# Nanobody design against a glutaredoxin family protein

The target was a glutaredoxin family protein from Actinomycetota.

Target sequence: MSHRCGDRRRPAAFGNGQSEQGSPAPVSRGDVALSARVILIGKPGCHLCDVAREVVETVCAQTDNEWIELSLNDDPRLAARYADQVPVVLVDGAVHDVFRVNPQRLRAALA

Starting nanobody, numbered sequentially like the target: QVQLQESGGGLVQAGGSLRLSCAASERTYIINAMGWFRQAPGREREFLAQIAWGSGSTYYAESVKDRTTISRDNAKNTVYLEMNNLNADDTGIYFCAAGFEAGSTREEDYDYWGQGTQVTVSS

Predicted complex (target, then binder):
């Protein structure tokens, strides 16, 4: 997660409460998360998640949409719900794709 | 910790309407949908309606969709349920619930639950 509108870096650095030592707070995570149309759920060390991230980043930039990334490591409820399904992409709160993200389908969902 | 508080229950006359409110103590990124369930005595909890926070899309159980409206006030972190033309079968405990995934109607997909508010419909 980055420090701006969308966080495209590995935001296992998400942290509103934030900072552990260098906990470089993402910009108000609450604010971005509440406005972002696209949520990517992943975990560290996940190759498919890295691939999905590139697709989400590219499509969201092309369509001028905000997005955030959440990690299973940051929330036990995400881990319980999605552990066998990451990466998961949600659009407007509903599951859009799991495992692999089709750029054309994502672009169409954001149109 | 997110807490959900229902209000607006009580005794209503058959043919009348109810309007329930559910306030969330805070808004957080892990709540993308809020909805309502109900439970009559001796029965399983039944989905009634859901509204997605991001899109505002609404989903209704078929059995009540013709007389039910769910709405929200994002500034107050509150959702409302209005149901008209009540009858005795509408008696039960009404629960507010919140979850991460919009579009799901299964109770196991909701992570936060209120304590419930009793609605009793009299003839």
């Amino acid at each position: 997660m980055s420090h701006r509108c969308g966080d495209r870096r590995r935001p296992a650095a998400f942290g509103n409460g934030q900072s552990e030592q260098g906990s470089p707070a993402p910009v108000s995570r609450g604010d971005v998360a509440l406005s972002a149309r696209v949520i990517l759920i992943g975990k560290p060390g996940c190759h498919l998640c890295d691939v999905a991230r590139e697709v989400v980043e590219t499509v969201c930039a092309q369509t001028d949409n905000e997005w955030i990334e959440l990690s299973l490591n940051d929330d036990p409820r995400l881990a319980a719900r999605y552990a066998d399904q990451v990466p998961v992409v949600l659009v407007d709160g509903a599951v859009h794709d799991v495992f692999r993200v089709n750029p054309q389908r994502l672009r169409a969902a954001l149109a | 910790q997110v807490q959900l508080q229902e209000s607006g229950g009580g005794l209503v006359q058959a043919g009348g309407s109810l309007r329930l409110s559910c306030a969330a103590s805070e808004r957080t990124y892990i709540i993308n949908a809020m909805g309502w369930f109900r439970q009559a005595p001796g029965r399983e909890r039944e989905f009634l309606a859901q509204i997605a926070w991001g899109s505002g899309s609404t989903y209704y159980a078929e059995s009540v969709k013709d007389r039910t409206t769910i709405s929200r006030d994002n500034a107050k972190n509150t959702v409302y349920l209005e149901m008209n033309n009540l009858n005795a079968d509408d008696t039960g405990i009404y629960f507010c619930a919140a979850g991460f995934e919009a579009g799901s109607t299964r109770e196991e997909d909701y992570d936060y639950w209120g304590q419930g508010t009793q609605v009793t419909v009299s003839s």

All structures and binding effects here are model predictions, and none is an experimental finding.

## CDR2 outside the contact area

As a result of S57R, predicted affinity was neither gained nor lost. Neither serine nor arginine at this CDR2 position made a lasting contact with the target, so the added charge apparently had no partner. The starting design remained the incumbent, the best design so far.

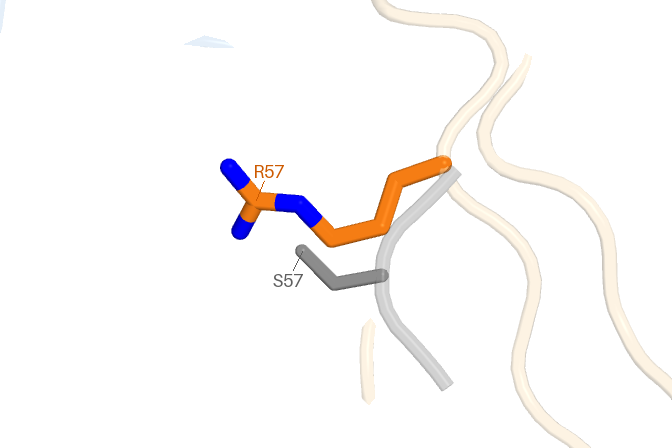
S57R, with no target residue near enough to draw; close-ups show the old side chain in gray, the new in orange and target residues in blue. Each close-up shows one of several predicted models, with close polar atoms joined by dashes; the text follows the consensus of the predictions, so the two can differ.

## CDR3 and CDR1 around target Y82 and G93

Predicted binding under E101R was impaired. In CDR3, E101 had hydrogen-bonded to the target's helical Y82 and rested against V95 on a strand, whereas the arginine mutant could not be placed reliably. Arginine reverses the charge and cannot accept a hydroxyl's hydrogen bond as a carboxylate does, which may explain the loss. E101 stayed.

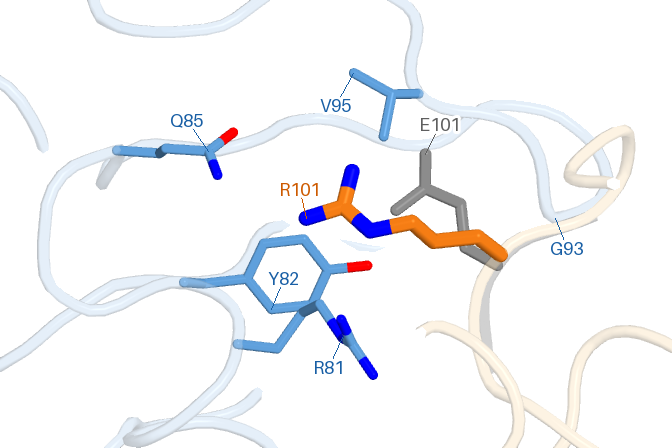
E101R laid onto the earlier pose, with target R81, Y82, Q85, G93 and V95.

There was reason to expect that A102V made binding stronger. The binder's A102 lay against target G93 and shared a backbone-to-backbone hydrogen bond with it. Valine kept both interactions and also reached target A94. Its branched side chain probably covered more nonpolar surface while suiting an extended backbone. This mutant became the incumbent.

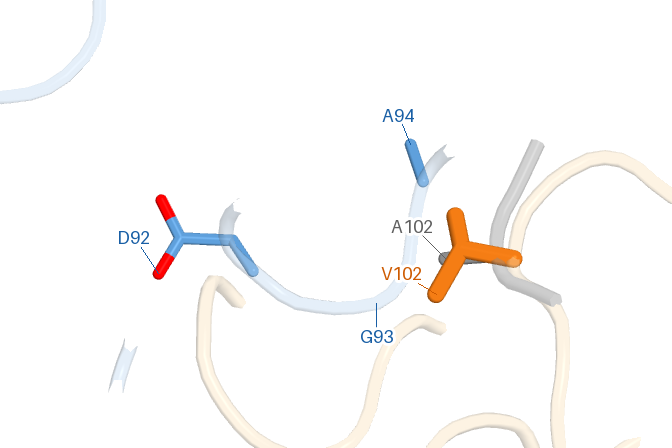
A102V beside target D92, G93 and A94.

In comparison to the incumbent, the binder carrying E101L showed a large loss of predicted affinity, and no dependable pose emerged. Leucine might have suited target V95, but it could not replace glutamate's hydrogen bond to Y82. Hydrophobic bulk was apparently not enough, and the change was dropped.

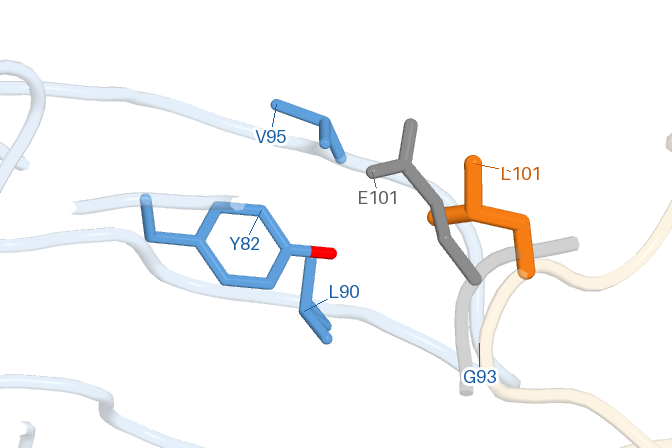
E101L with target Y82, L90, G93 and V95.

Modelled binding by the N32V mutant trailed far behind that of the incumbent. N32, in CDR1, had touched target G93, and with valine the placement became uncertain. A small polar side chain may fit beside that loop's backbone better than a branched, nonpolar one. N32 was retained.

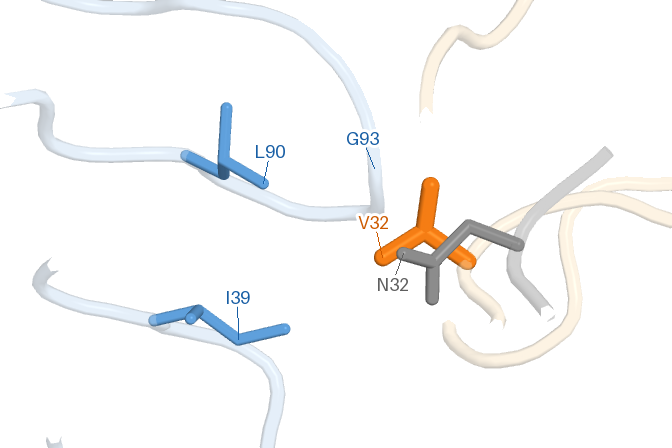
N32V near target I39, L90 and G93.

As a result of E101S, much predicted affinity was lost, and the model settled on no clear complex. Serine can hydrogen-bond, but it is uncharged and probably too short to reach target Y82 and V95 as glutamate had. Together with arginine and leucine, it suggested that the site needed both reach and an acceptor. The incumbent stood.

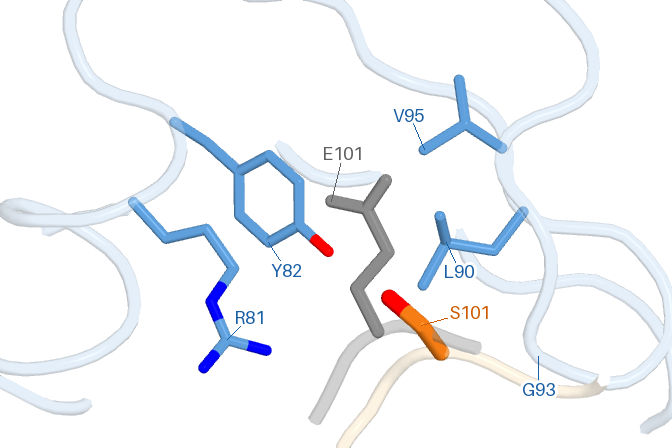
E101S with target R81, Y82, L90, G93 and V95.

Predicted binding under R27N/Y29R/E101Y/Y110V was severely impaired. In the incumbent's CDR1, R27 had lain against target L34, and Y29 against I68 and L70. In CDR3, E101 held its bond to Y82, while Y110 had no persistent contact. The mutant lacked a trustworthy pose. Losing E101 was a plausible cause, as was putting a charge beside the target's hydrophobic strand residues, but their effects could not be separated. None of the changes was kept.

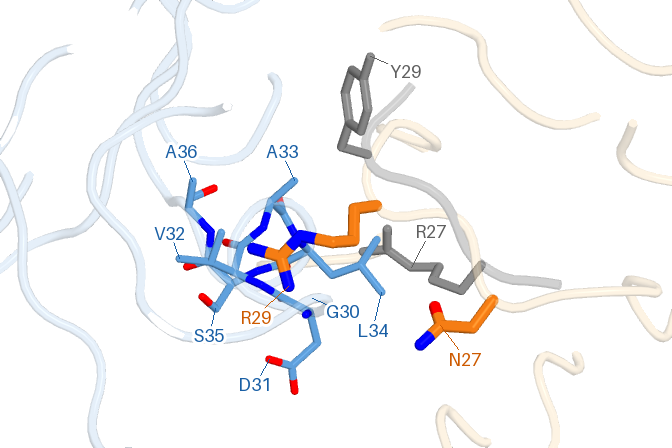
Y29R and R27N laid onto the earlier pose, with target residues G30 through A36.

## The hydrophobic patch and the L34 edge

There was reason to expect that F100T made binding much weaker. The binder's F100, in CDR3, had nestled among target I39, I41, L70, L78, Y82 and L90, a hydrophobic patch where strands meet a helix. Threonine gave no reliable pose and presumably left most of that surface uncovered. F100 stayed.

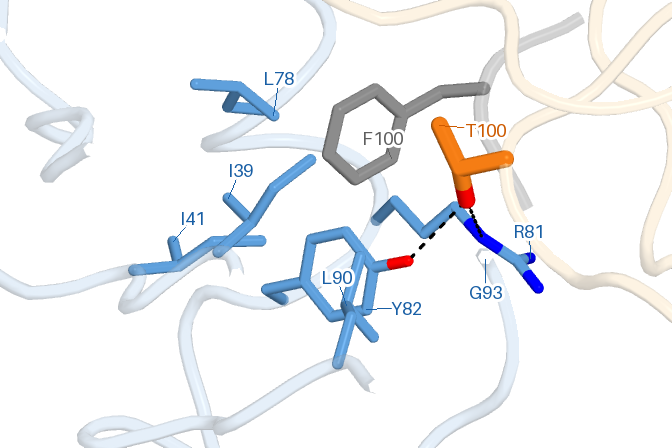
F100T with target I39, I41, L78, R81, Y82, L90 and G93.

In comparison to the incumbent, the binder carrying F100Q showed a steep loss of predicted affinity, with its position again unresolved. Glutamine is longer than threonine, but offers a polar amide where the ring had met mostly hydrocarbon. The patch seemed to need a large nonpolar surface, and this change was also discarded.

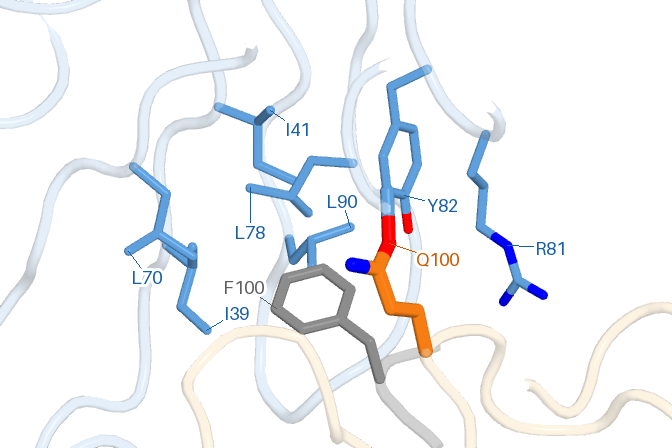
F100Q with target I39, I41, L70, L78, R81, Y82 and L90.

Computed binding by the T28I mutant fell far short of the incumbent's. T28, in CDR1, had only grazed the target's helical L34, and the isoleucine mutant could not be docked with confidence. So marginal a contact did not explain so large an effect. Threonine remained.

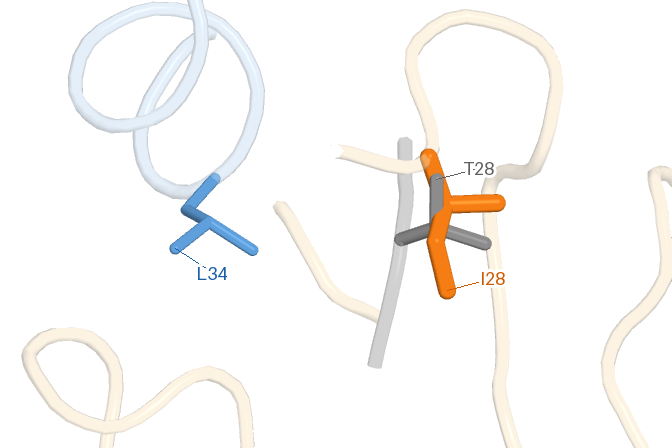
T28I beside target L34.

As a result of F100T/V102K/Y110E/D111K, predicted affinity dropped sharply, leaving no credible pose. These CDR3 changes replaced the ring in the hydrophobic patch, the valine against target G93 and A94, a tyrosine without a stable partner, and the aspartate against target R77. Lysine near that arginine could have been repulsive, but F100T had been very damaging alone, so little could be learned about the others. The set was rejected.

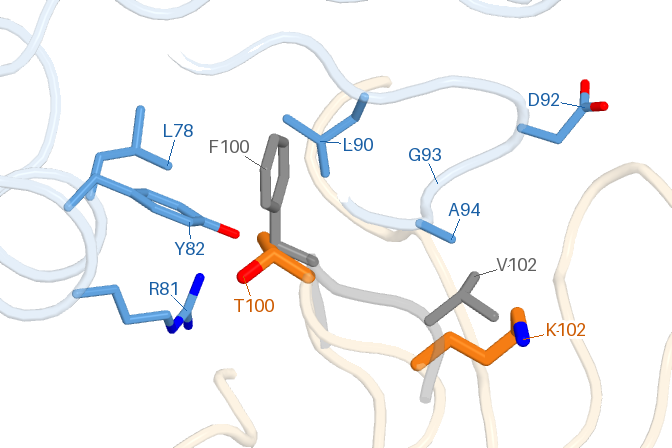
F100T and V102K laid onto the earlier pose, with target L78, R81, Y82, L90, D92, G93 and A94.

Predicted binding under T28V was greatly impaired, and the binder's placement was unclear. Valine is close to threonine in shape, so the main difference beside target L34 was the missing hydroxyl, which isoleucine also lacked. That group may have supported CDR1 in this background, although the contacts did not show it. The incumbent was unchanged.

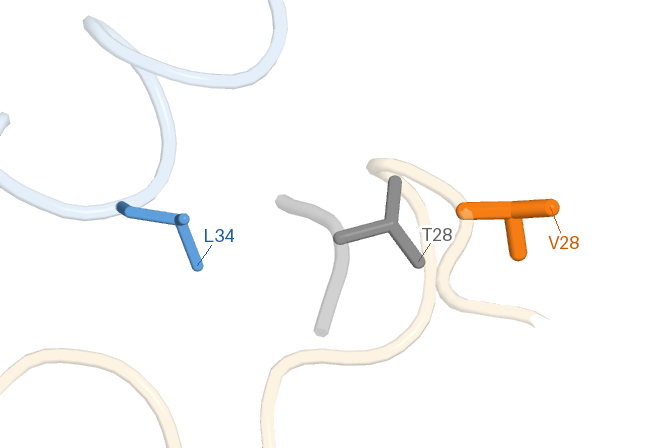
T28V beside target L34.

## CDR2 and its neighboring loops

There was reason to expect that G54R made binding much stronger. G54, in CDR2, had made no consistent contact, whereas arginine hydrogen-bonded to the backbone of target A33. Its long side chain is well suited to donating to a backbone carbonyl.

The pose also shifted. The binder's R27 left target L34 and hydrogen-bonded to the backbone of D74, I30 settled against target L70 and D75, and F100 lost touch with I39 and I41. The gain may therefore have reflected the whole rearrangement as well as the new bond. This mutant became the incumbent.

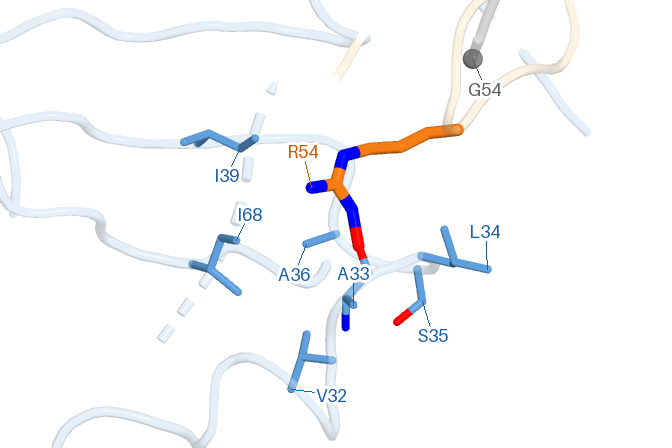
G54R with target V32, A33, L34, S35, A36, I39 and I68.

In comparison to the incumbent, the binder carrying S55G showed essentially no change in predicted affinity. Neither residue at 55 held on to the target, but the pose moved. The binder's R54 gained side-chain contact with target L34 and a hydrogen bond to its backbone. R27 returned to L34 and gave up its bond to D74, while I30 left L70 and D75. These exchanges seemed to cancel, and the change was not adopted.

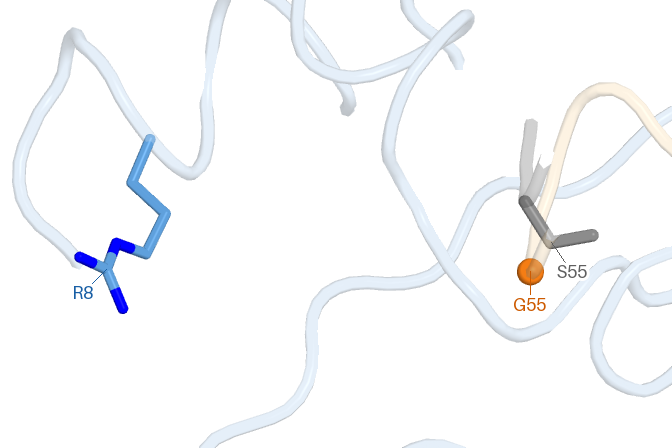
S55G with target R8.

Modelled binding by the I31V/N32S/S55G/Y110F mutant surpassed that of the incumbent. Binder positions 31 and 55 had no regular contact before or after, S32 touched target G93 as asparagine had, and F110 skimmed target R81 as tyrosine had. The new contacts came from the binder's R54, which added a hydrogen bond to the backbone of target A36 and leaned against I39.

Smaller neighbors might have let the arginine settle more closely, and serine kept position 32 polar, unlike the earlier valine. No single change could be credited, however, and S55G alone had been neutral. All four were carried forward.

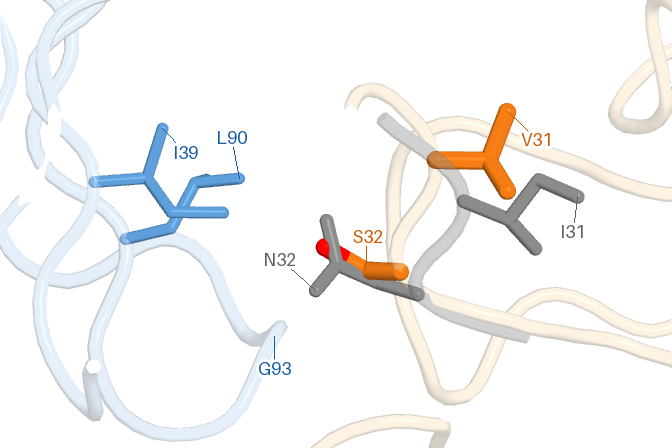
N32S and I31V near target I39, L90 and G93.

## The rim at target L34 and D92

As a result of T28V in this new background, predicted affinity was gained. The binder's T28 no longer had a sustained contact, whereas valine pressed against target L34, a natural nonpolar pairing. The same change had been very harmful earlier. The intervening pose shift and loop changes had probably altered its surroundings, so the threonine hydroxyl was not a general requirement. The mutant became the incumbent.

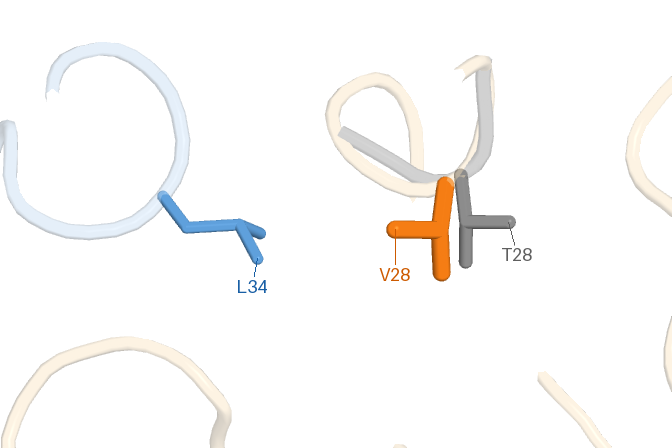
T28V with target L34.

Predicted binding under G55S was impaired. The binder's G55 had brushed target D92, and serine made no lasting contact. CDR1 also loosened, with V28 losing target L34, Y29 losing L70 and S32 losing G93. Serine and glycine had been interchangeable earlier, so the loop may have come to rely on glycine's small size or backbone freedom only in this later arrangement. G55 stayed.

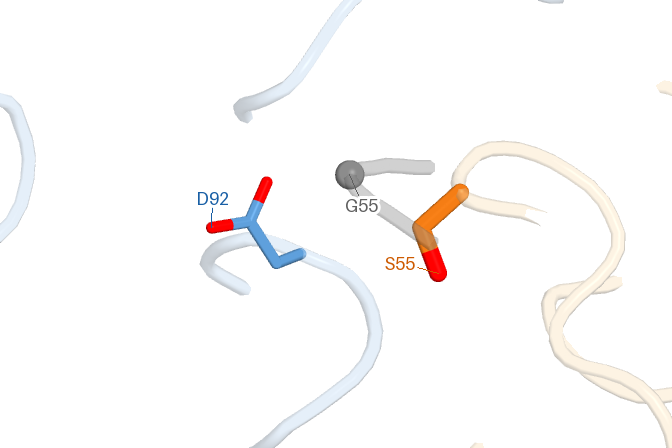
G55S near target D92.

There was reason to expect that G55I made binding weaker. Isoleucine made fuller contact with target D92 than glycine had, and the binder's Y112 gained contact with target D75. However, R54 lost D92 and V28 lost L34. A hydrocarbon is a poor partner for aspartate, and like serine it seemed to unsettle more useful contacts. The change was rejected.

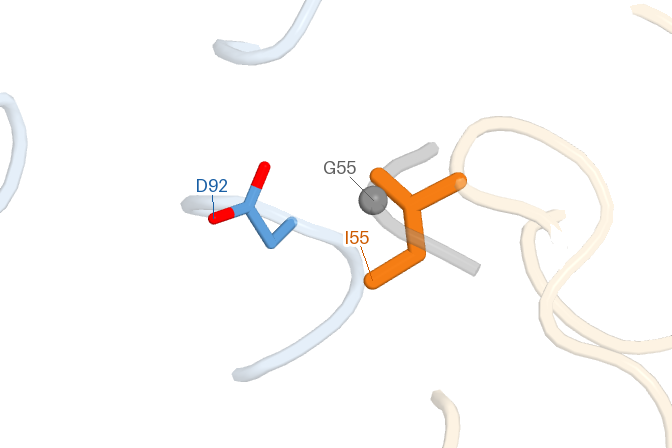
G55I near target D92.

## The resulting interface

The best design carried T28V/I31V/N32S/G54R/S55G/A102V/Y110F. It was predicted to bind far better than the starting nanobody, with a confidently modelled interface.

Final sequence: QVQLQESGGGLVQAGGSLRLSCAASERVYIVSAMGWFRQAPGREREFLAQIAWRGGSTYYAESVKDRTTISRDNAKNTVYLEMNNLNADDTGIYFCAAGFEVGSTREEDFDYWGQGTQVTVSS

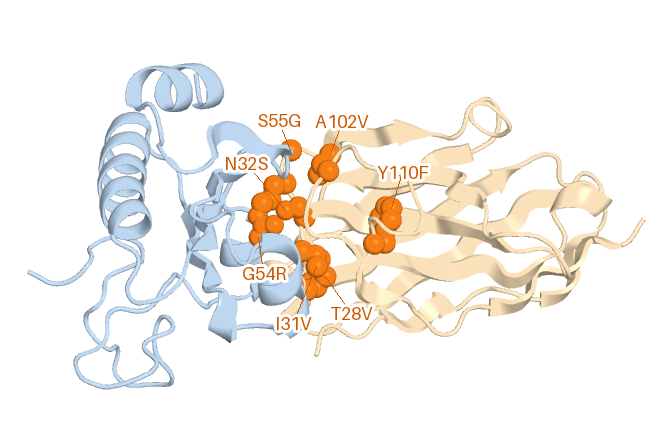
The whole final complex, with the target in pale blue, the binder in pale orange and side chains that differ from the start as orange spheres.

The predictions favored a CDR3 with a large hydrophobic ring at 100, which ended up against target R77, L78 and Y82, and glutamate at 101 to hydrogen-bond with Y82. Valine at 102 suited the backbone pairing with target G93. The binder's D111 formed a salt bridge with target R81 and Y112 hydrogen-bonded to D75, though neither was changed alone.

In CDR2, the predictions favored arginine at 54, reaching the backbone of target A33 and A36, with glycine beside it in the final arrangement. In CDR1, they favored a small polar residue at 32 against target G93 and, only after the other changes, valine at 28 against L34. The binder's Y29 and I30 supplied nonpolar contact with target L70.

The changes to avoid, on these predictions, were smaller polar side chains at 100, replacement of E101, valine at 32, and serine or isoleucine at 55 in the final background. Preferences at 28 and 55 depended on the rest of the binder and would merit retesting after any shift in pose.